Target, a DUF4440 domain-containing protein from Pseudomonadota: MPANVKAKDKMADPSIETVLEQLAAREPIFHRREFGTSREALEAMTDEGFWEIGASGRVYGRDFVIDNLIERYRDPEPHDWPCHDFTISRLADGLYRLSYILEEPGRRTRRTTLWRNTPEGWKILFHQGTVIV

Starting binder, a nanobody (VHH): QLQLVESGGGLVQPGGSLRLSCEASGFTFSSTIMGWYRQAPGKQRELVAFIYNSGEANYADSVKGRFTISRDNAKNTVYLQMNSLRPEDTAIYYCAKEPFDGRGSVVDSRLYWGKGTPVTVSS

Predicted starting complex, target first:
């Protein structure tokens, strides 16, 4: 194994600006077909303990989310999902909280996501949506 | 076209039992949360129970221990077994398909309802 790859990763801690660019490119997650649409791809981008709270307050576990995404991906994306007003915090080594506003048909929501940077890539740990009144 | 067809309602004496059924079509039943709601005269519709596609269930406090929600994914059917019925359980009972409003792109985030099946608990 080349030592340069591991040493580079340890010595080149990503700036918060770089992390924001990388995570914003993935948001809104699960609407980015380029990251894969198969069960295997959806599992690779999610933590084993992933769960979420929808904008209505309903709780969804990882398997339920993946099952529904596979079904939805059978159809074309119905519209754009504009995101703006990103904020980011590094909570710990490799652990980030991202917040943004998502424009949806007939409503706006504030989204909070937790992300882990892993050797296998970015994995989402948690998502919560809240309707902006 | 999405359809939810409830059956099994009727008149029953207090302490009796009824089993409601809901046949679903027009969507992938095995990937949804299904629910039962009820509406008594002059009241708002309220959640009774819901069930994940895995079979994990949740109940309103007022029916916990007396009602059991279940599903048969092979038959696209959700059930509500109602035991120890009380006059306050009198209502129209509606089958519902729950929306998914997490990270999914749900164009219509509303609940979808059946036409309901009336249940009357009285002597």

The site on the target combined a helical face, running from Phe64 to Arg72, with neighbouring strands that carried Glu52, Arg58, Val59, Tyr60 and His127. Loops supplied Phe30, His31, Ala55, Ser56 and Trp81. The nanobody met this mix of aromatic and charged residues with all three binding loops, CDR1, CDR2 and CDR3. Numbering is sequential along each chain and follows no antibody scheme.

Structures and effects on binding were computed rather than measured, each outcome reflecting how a structure prediction model rated the interface. Every step was built on the running best and compared with it.

Step 1 put leucine in place of Phe100 in the binder's CDR3, and predicted affinity decreased. The phenylalanine ring had rested against Tyr60, Phe64, Val65 and Asn68 of the target, where strand meets helix. The leucine variant could not be placed reliably, so its contacts were unknown. Leucine is hydrophobic but smaller and branched, which suggested that this patch preferred a broad, flat ring. The starting design remained the running best.

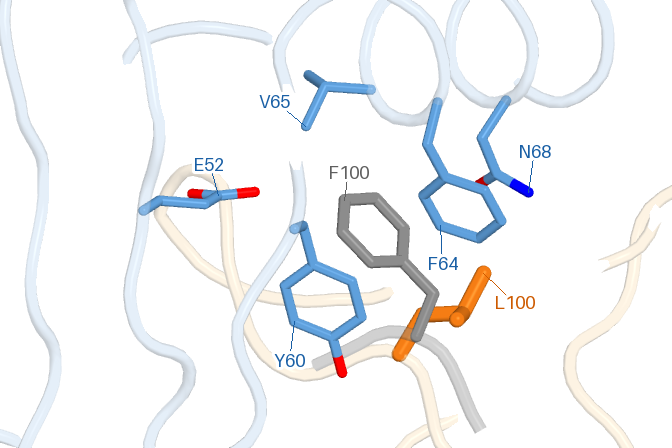
Leucine (orange) in place of binder Phe100 (gray), with target Glu52, Tyr60, Phe64, Val65 and Asn68 in blue. These views use one predicted model apiece and draw its polar contacts as dashes; only those that persist from model to model count as bonds in the text.

Step 2, valine in place of Ser31 in CDR1, gave a large predicted gain. Serine had engaged the target only through a backbone hydrogen bond to Asn68. Valine kept that bond and also lay against Asp67, Asn68 and Glu71 on the target helix. Even polar and charged side chains offer nonpolar carbon near their bases, and valine's methyl groups probably covered surface that serine had left open. Val31 was carried forward.

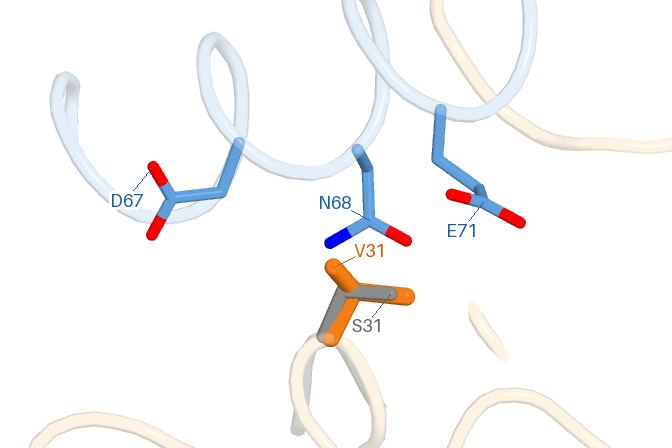
Valine in place of binder Ser31, beside target Asp67, Asn68 and Glu71.

In step 3, methionine in place of Tyr52 in CDR2 ranked far worse. The tyrosine had hydrogen-bonded to the backbone of target Val59 and leaned on target Phe64. Methionine still reached Phe64, but the hydrogen bond was gone. Nearby, binder Val31 lost its packing against target Asn68, and binder Ile33 drew away from target Tyr60. A rigid ring tipped with a hydroxyl seemed to fix the binder against the strand in a way that a flexible, nonpolar chain could not. Tyr52 stayed.

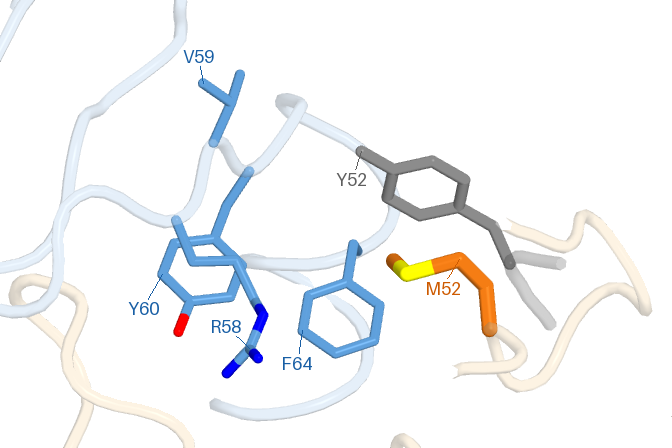
Methionine in place of binder Tyr52, with target Arg58, Val59, Tyr60 and Phe64.

Step 4 placed serine in place of Phe100 in CDR3 and was predicted to be very harmful. The ring had sat firmly against target Tyr60, Phe64 and Asn68, which serine only grazed. Other contacts went too: the packing of binder Val31 against target Asn68, the main-chain hydrogen bond between binder Asp101 and target Ala55, and the bond from the backbone of binder Gly104 to target Arg72. As with leucine, the likely cause was the missing ring, whose bulk may also have helped seat the surrounding loop. The substitution was dropped.

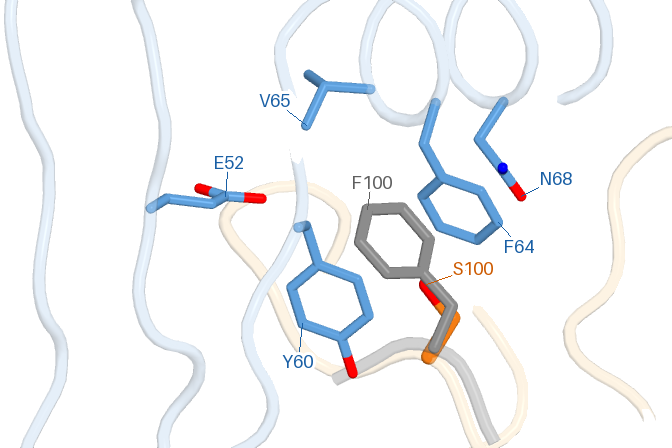
Serine in place of binder Phe100, with target Glu52, Tyr60, Phe64, Val65 and Asn68.

Step 5 combined two CDR3 substitutions, tyrosine in place of Phe100 and asparagine in place of Val106, and predicted affinity increased. Tyrosine preserved the ring's contacts with target Tyr60, Phe64 and Asn68 and added a hydrogen bond to target Glu52, whose carboxylate is a natural partner for a hydroxyl. Asn106 settled against target Arg72, which valine had hardly reached, and binder Val107 came into contact with target Pro105. Either substitution could have contributed, and neither was tested alone. Both entered the running best.

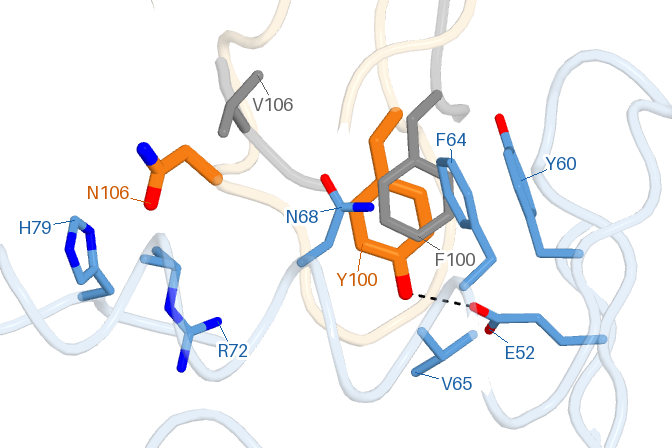
Tyrosine in place of binder Phe100 and asparagine in place of binder Val106, with target residues including Glu52, Tyr60, Phe64, Asn68 and Arg72.

Step 6 paired arginine in place of Tyr52 in CDR2 with arginine in place of Tyr100 in CDR3, for a large predicted loss. Both tyrosines had touched target Phe64, with Tyr52 hydrogen-bonded to the target's Val59 backbone and Tyr100 to its Glu52. No dependable arrangement of the complex emerged for the variant, so there were no new contacts to read. Long, charged side chains were plausibly a poor exchange for rings on this aromatic surface, though the loss could not be divided between the positions. Both tyrosines were retained.

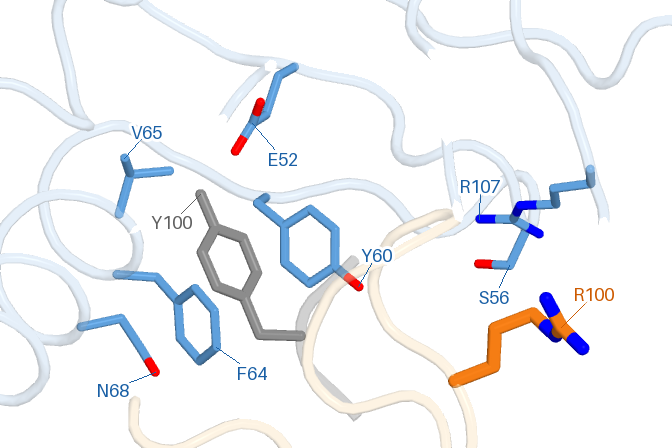
Arginine in place of binder Tyr100, overlaid on the earlier design's pose, with target residues including Glu52, Tyr60, Phe64 and Arg107.

In step 7, alanine in place of Arg103 in CDR3 was predicted to be helpful. Arginine had lain against target Ile29, Phe30 and His127 while its backbone hydrogen-bonded to target His31 and Glu52. Alanine gave up only the Ile29 contact, and binder Asn106 gained one with target Pro78. The useful interactions here apparently needed little more than the backbone and a methyl group. The arginine had also been close to target Arg111 in the starting design, so relief of charge repulsion may have played a part. Ala103 was carried forward.

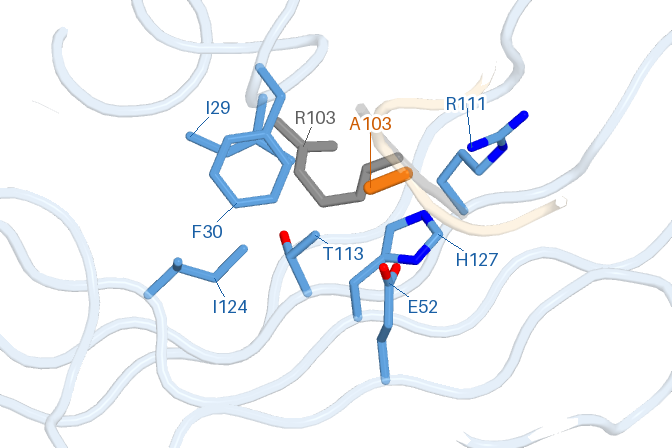
Alanine in place of binder Arg103, with target residues including Ile29, Phe30, Glu52, Arg111 and His127.

Step 8 introduced histidine in place of Asn53 in CDR2, and the variant was expected to be a weaker binder. Asparagine had rested on target Phe64. Histidine did the same, and it also touched and hydrogen-bonded to target Asp67. The contacts therefore did not explain the result, and they showed that an added hydrogen bond need not improve the ranking. Asn53 stayed.

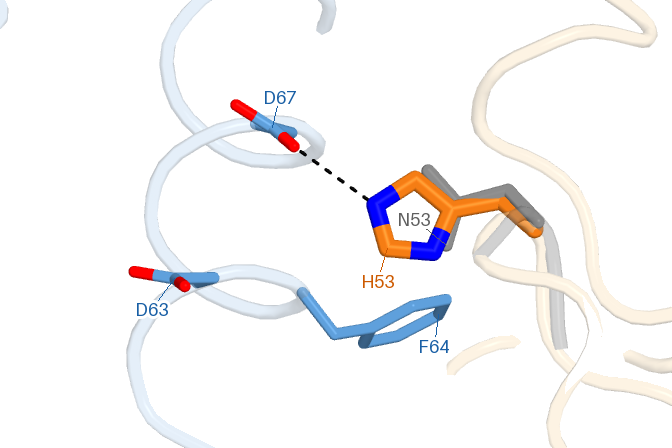
Histidine in place of binder Asn53, beside target Asp63, Phe64 and Asp67.

With asparagine in place of Ile33 in CDR1, step 9 ranked worse. Isoleucine had spanned the rings of target Tyr60 and Phe64, whereas asparagine reached only Phe64. The contact between binder Asn106 and target Pro78 also disappeared. A polar amide gives up favorable contacts with water when buried, so it probably suited this aromatic pair less well than a branched hydrocarbon did. The running best kept Ile33.

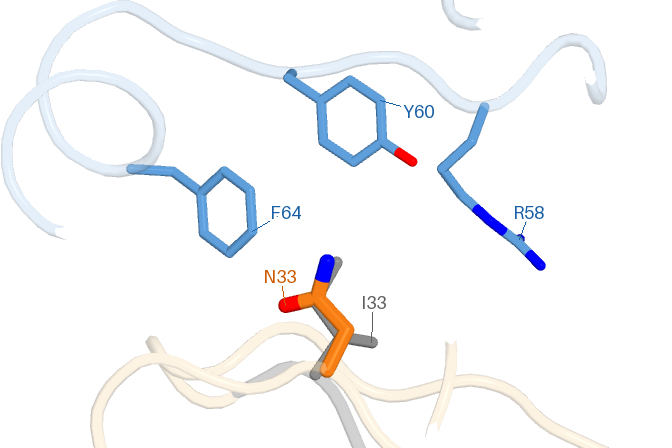
Asparagine in place of binder Ile33, with target Arg58, Tyr60 and Phe64.

Step 10, alanine in place of Arg110 in CDR3, was predicted to be harmless, ranking about level with the running best. Neither residue made a persistent contact with the target, which was consistent with a position whose size and charge mattered little to the interface. The substitution was not adopted.

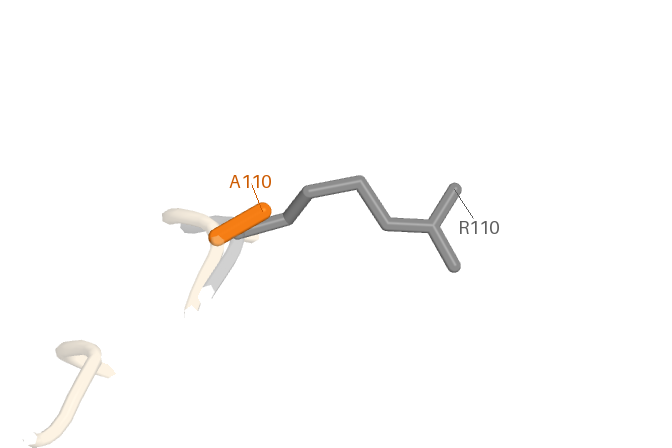
Alanine in place of binder Arg110, with no target residue near enough to be drawn.

Step 11 put aspartate in place of Phe50 in CDR2 and left predicted affinity about the same. The phenylalanine had lain against target Arg58. Aspartate formed a salt bridge with that arginine, and binder Ile33 picked up a contact with it as well. Arginine can pair with either an aromatic face or a carboxylate, and here the two seemed to be of similar worth. Phe50 remained in the running best.

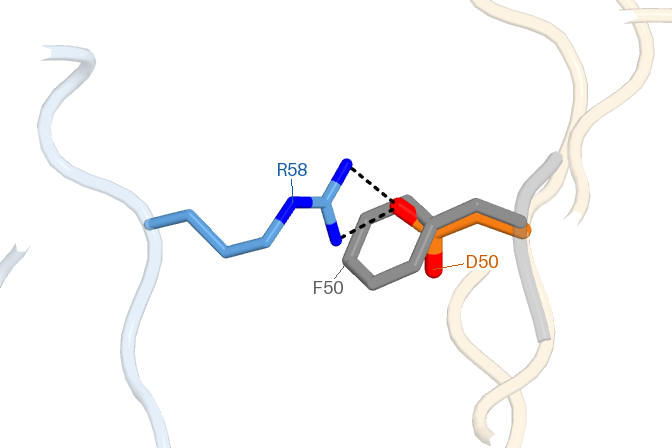
Aspartate in place of binder Phe50, beside target Arg58.

In step 12, glycine in place of Val107 in CDR3 ranked better. Valine had contacted target His79 and Pro105, while glycine only brushed target Trp81 and Glu104, and binder Asn106 lost its contact with target Pro78. These thinner contacts did not account for the predicted gain. Glycine allows backbone angles that valine resists and may have let the loop sit more comfortably, but that remained conjecture. Gly107 was carried forward.

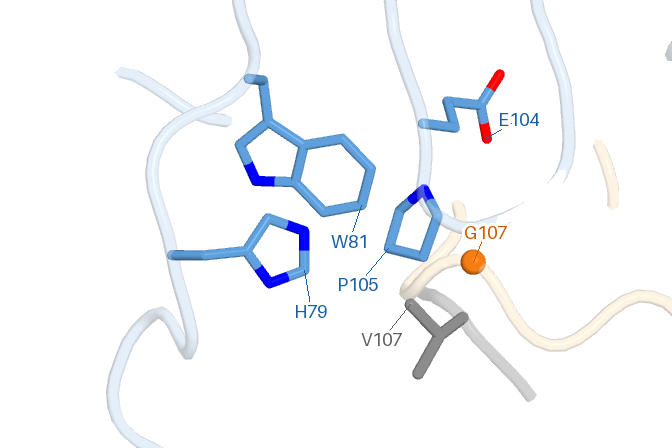
Glycine in place of binder Val107, with target His79, Trp81, Glu104 and Pro105.

Step 13, aspartate in place of Gly104 in CDR3, produced a predicted loss. Glycine had hydrogen-bonded through its backbone to target Arg72. Aspartate exchanged that bond for a salt bridge and pressed against target Phe30, Leu69 and Arg72. Meanwhile, binder Asp101 lost a hydrogen bond to the backbone of target Ala55. Making room for a side chain may have shifted the loop enough to outweigh the attractive charge pairing. The binder kept Gly104.

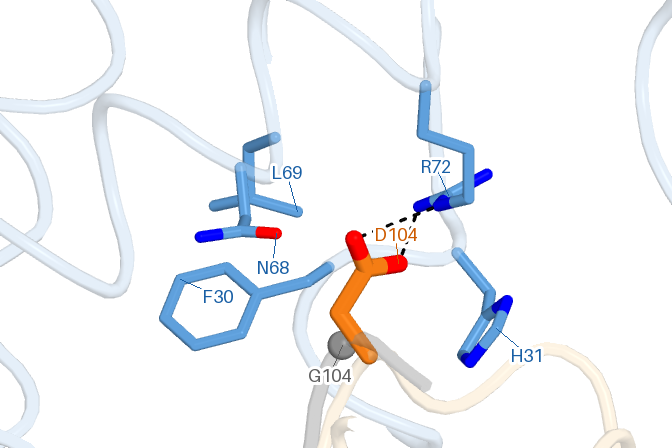
Aspartate in place of binder Gly104, with target Phe30, His31, Asn68, Leu69 and Arg72.

Step 14 put glycine in place of Tyr52 in CDR2, and predicted affinity decreased sharply. The hydrogen bond to the backbone of target Val59 vanished, and glycine made no lasting contact of its own. Methionine had lost the same bond and also fared badly despite offering bulk, so the two results pointed to tyrosine's well-positioned hydroxyl as the likely requirement. Tyr52 was retained.

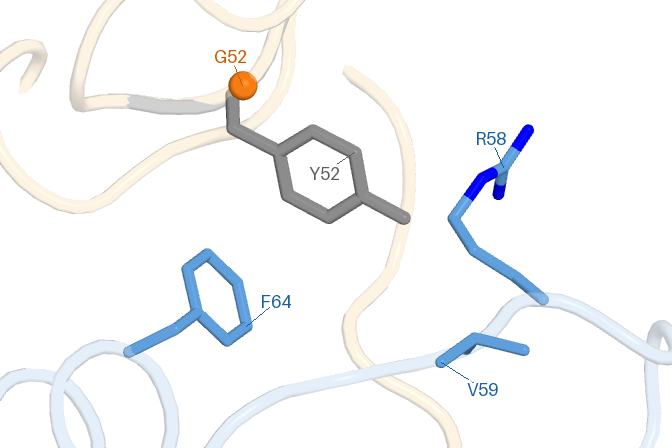
Glycine in place of binder Tyr52, with target Arg58, Val59 and Phe64.

In step 15, glutamine in place of Thr28 in CDR1 was predicted to be neutral. Threonine had both touched and hydrogen-bonded to target Glu71, and glutamine kept the contact without the bond. That bond was presumably worth little, perhaps because water could satisfy the glutamate equally well. Thr28 stayed.

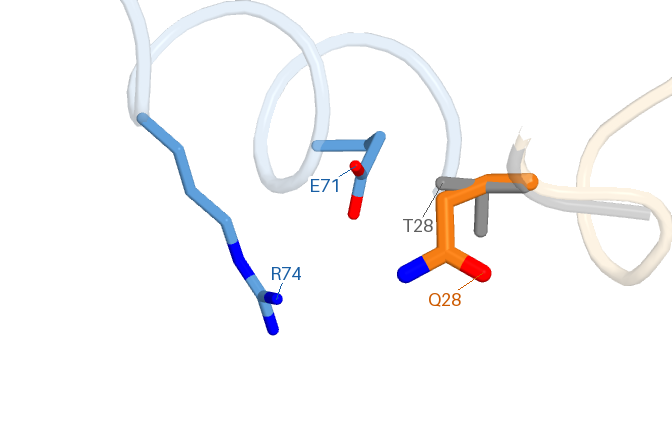
Glutamine in place of binder Thr28, beside target Glu71 and Arg74.

The best design overall was the one from step 12. It carried valine in place of Ser31, tyrosine in place of Phe100, alanine in place of Arg103, asparagine in place of Val106 and glycine in place of Val107. It ranked far better than the start, and its interface was predicted with confidence.

Final binder: QLQLVESGGGLVQPGGSLRLSCEASGFTFSVTIMGWYRQAPGKQRELVAFIYNSGEANYADSVKGRFTISRDNAKNTVYLQMNSLRPEDTAIYYCAKEPYDGAGSNGDSRLYWGKGTPVTVSS

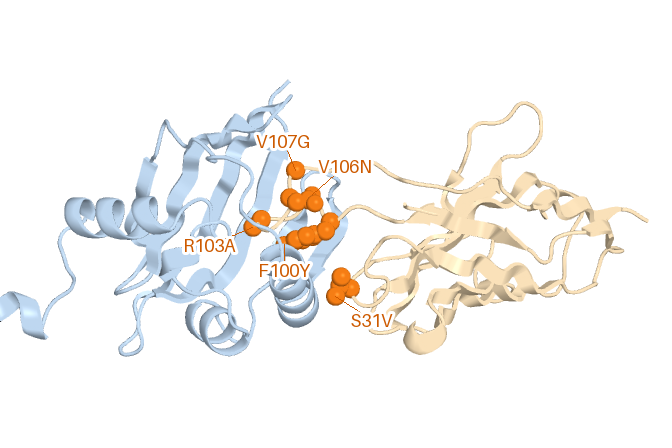
The whole final complex, with the target in pale blue, the binder in pale orange and the side chains that differ from the start as orange spheres.

Taken together, the predictions favored a binder that covered the target's Tyr60 and Phe64 with aromatic and nonpolar side chains. That meant a ring at binder position 100, where tyrosine also reached target Glu52, a hydrophobic isoleucine at 33, and a tyrosine at 52 bonded to the target's Val59 backbone. Valine at binder position 31, lying along the target helix, was strongly preferred to serine.

Further along CDR3, the predictions favored small residues: alanine at 103 and glycine at 104, both hydrogen-bonding through their backbones, and glycine at 107. Binder Asn106 lay against target Arg72, though its own contribution was never isolated. Binder Asp101, bonded to target Ala55, Ser56 and Tyr60, and binder Glu98, paired with target Arg58, were prominent in the modelled interface but were never varied. Binder positions 28, 50 and 110 each tolerated the one alternative tried.

The predictions argued against removing the rings at binder positions 52 and 100, and against a polar amide at 33, histidine at 53 or aspartate at 104, even though the last two made new contacts with the target.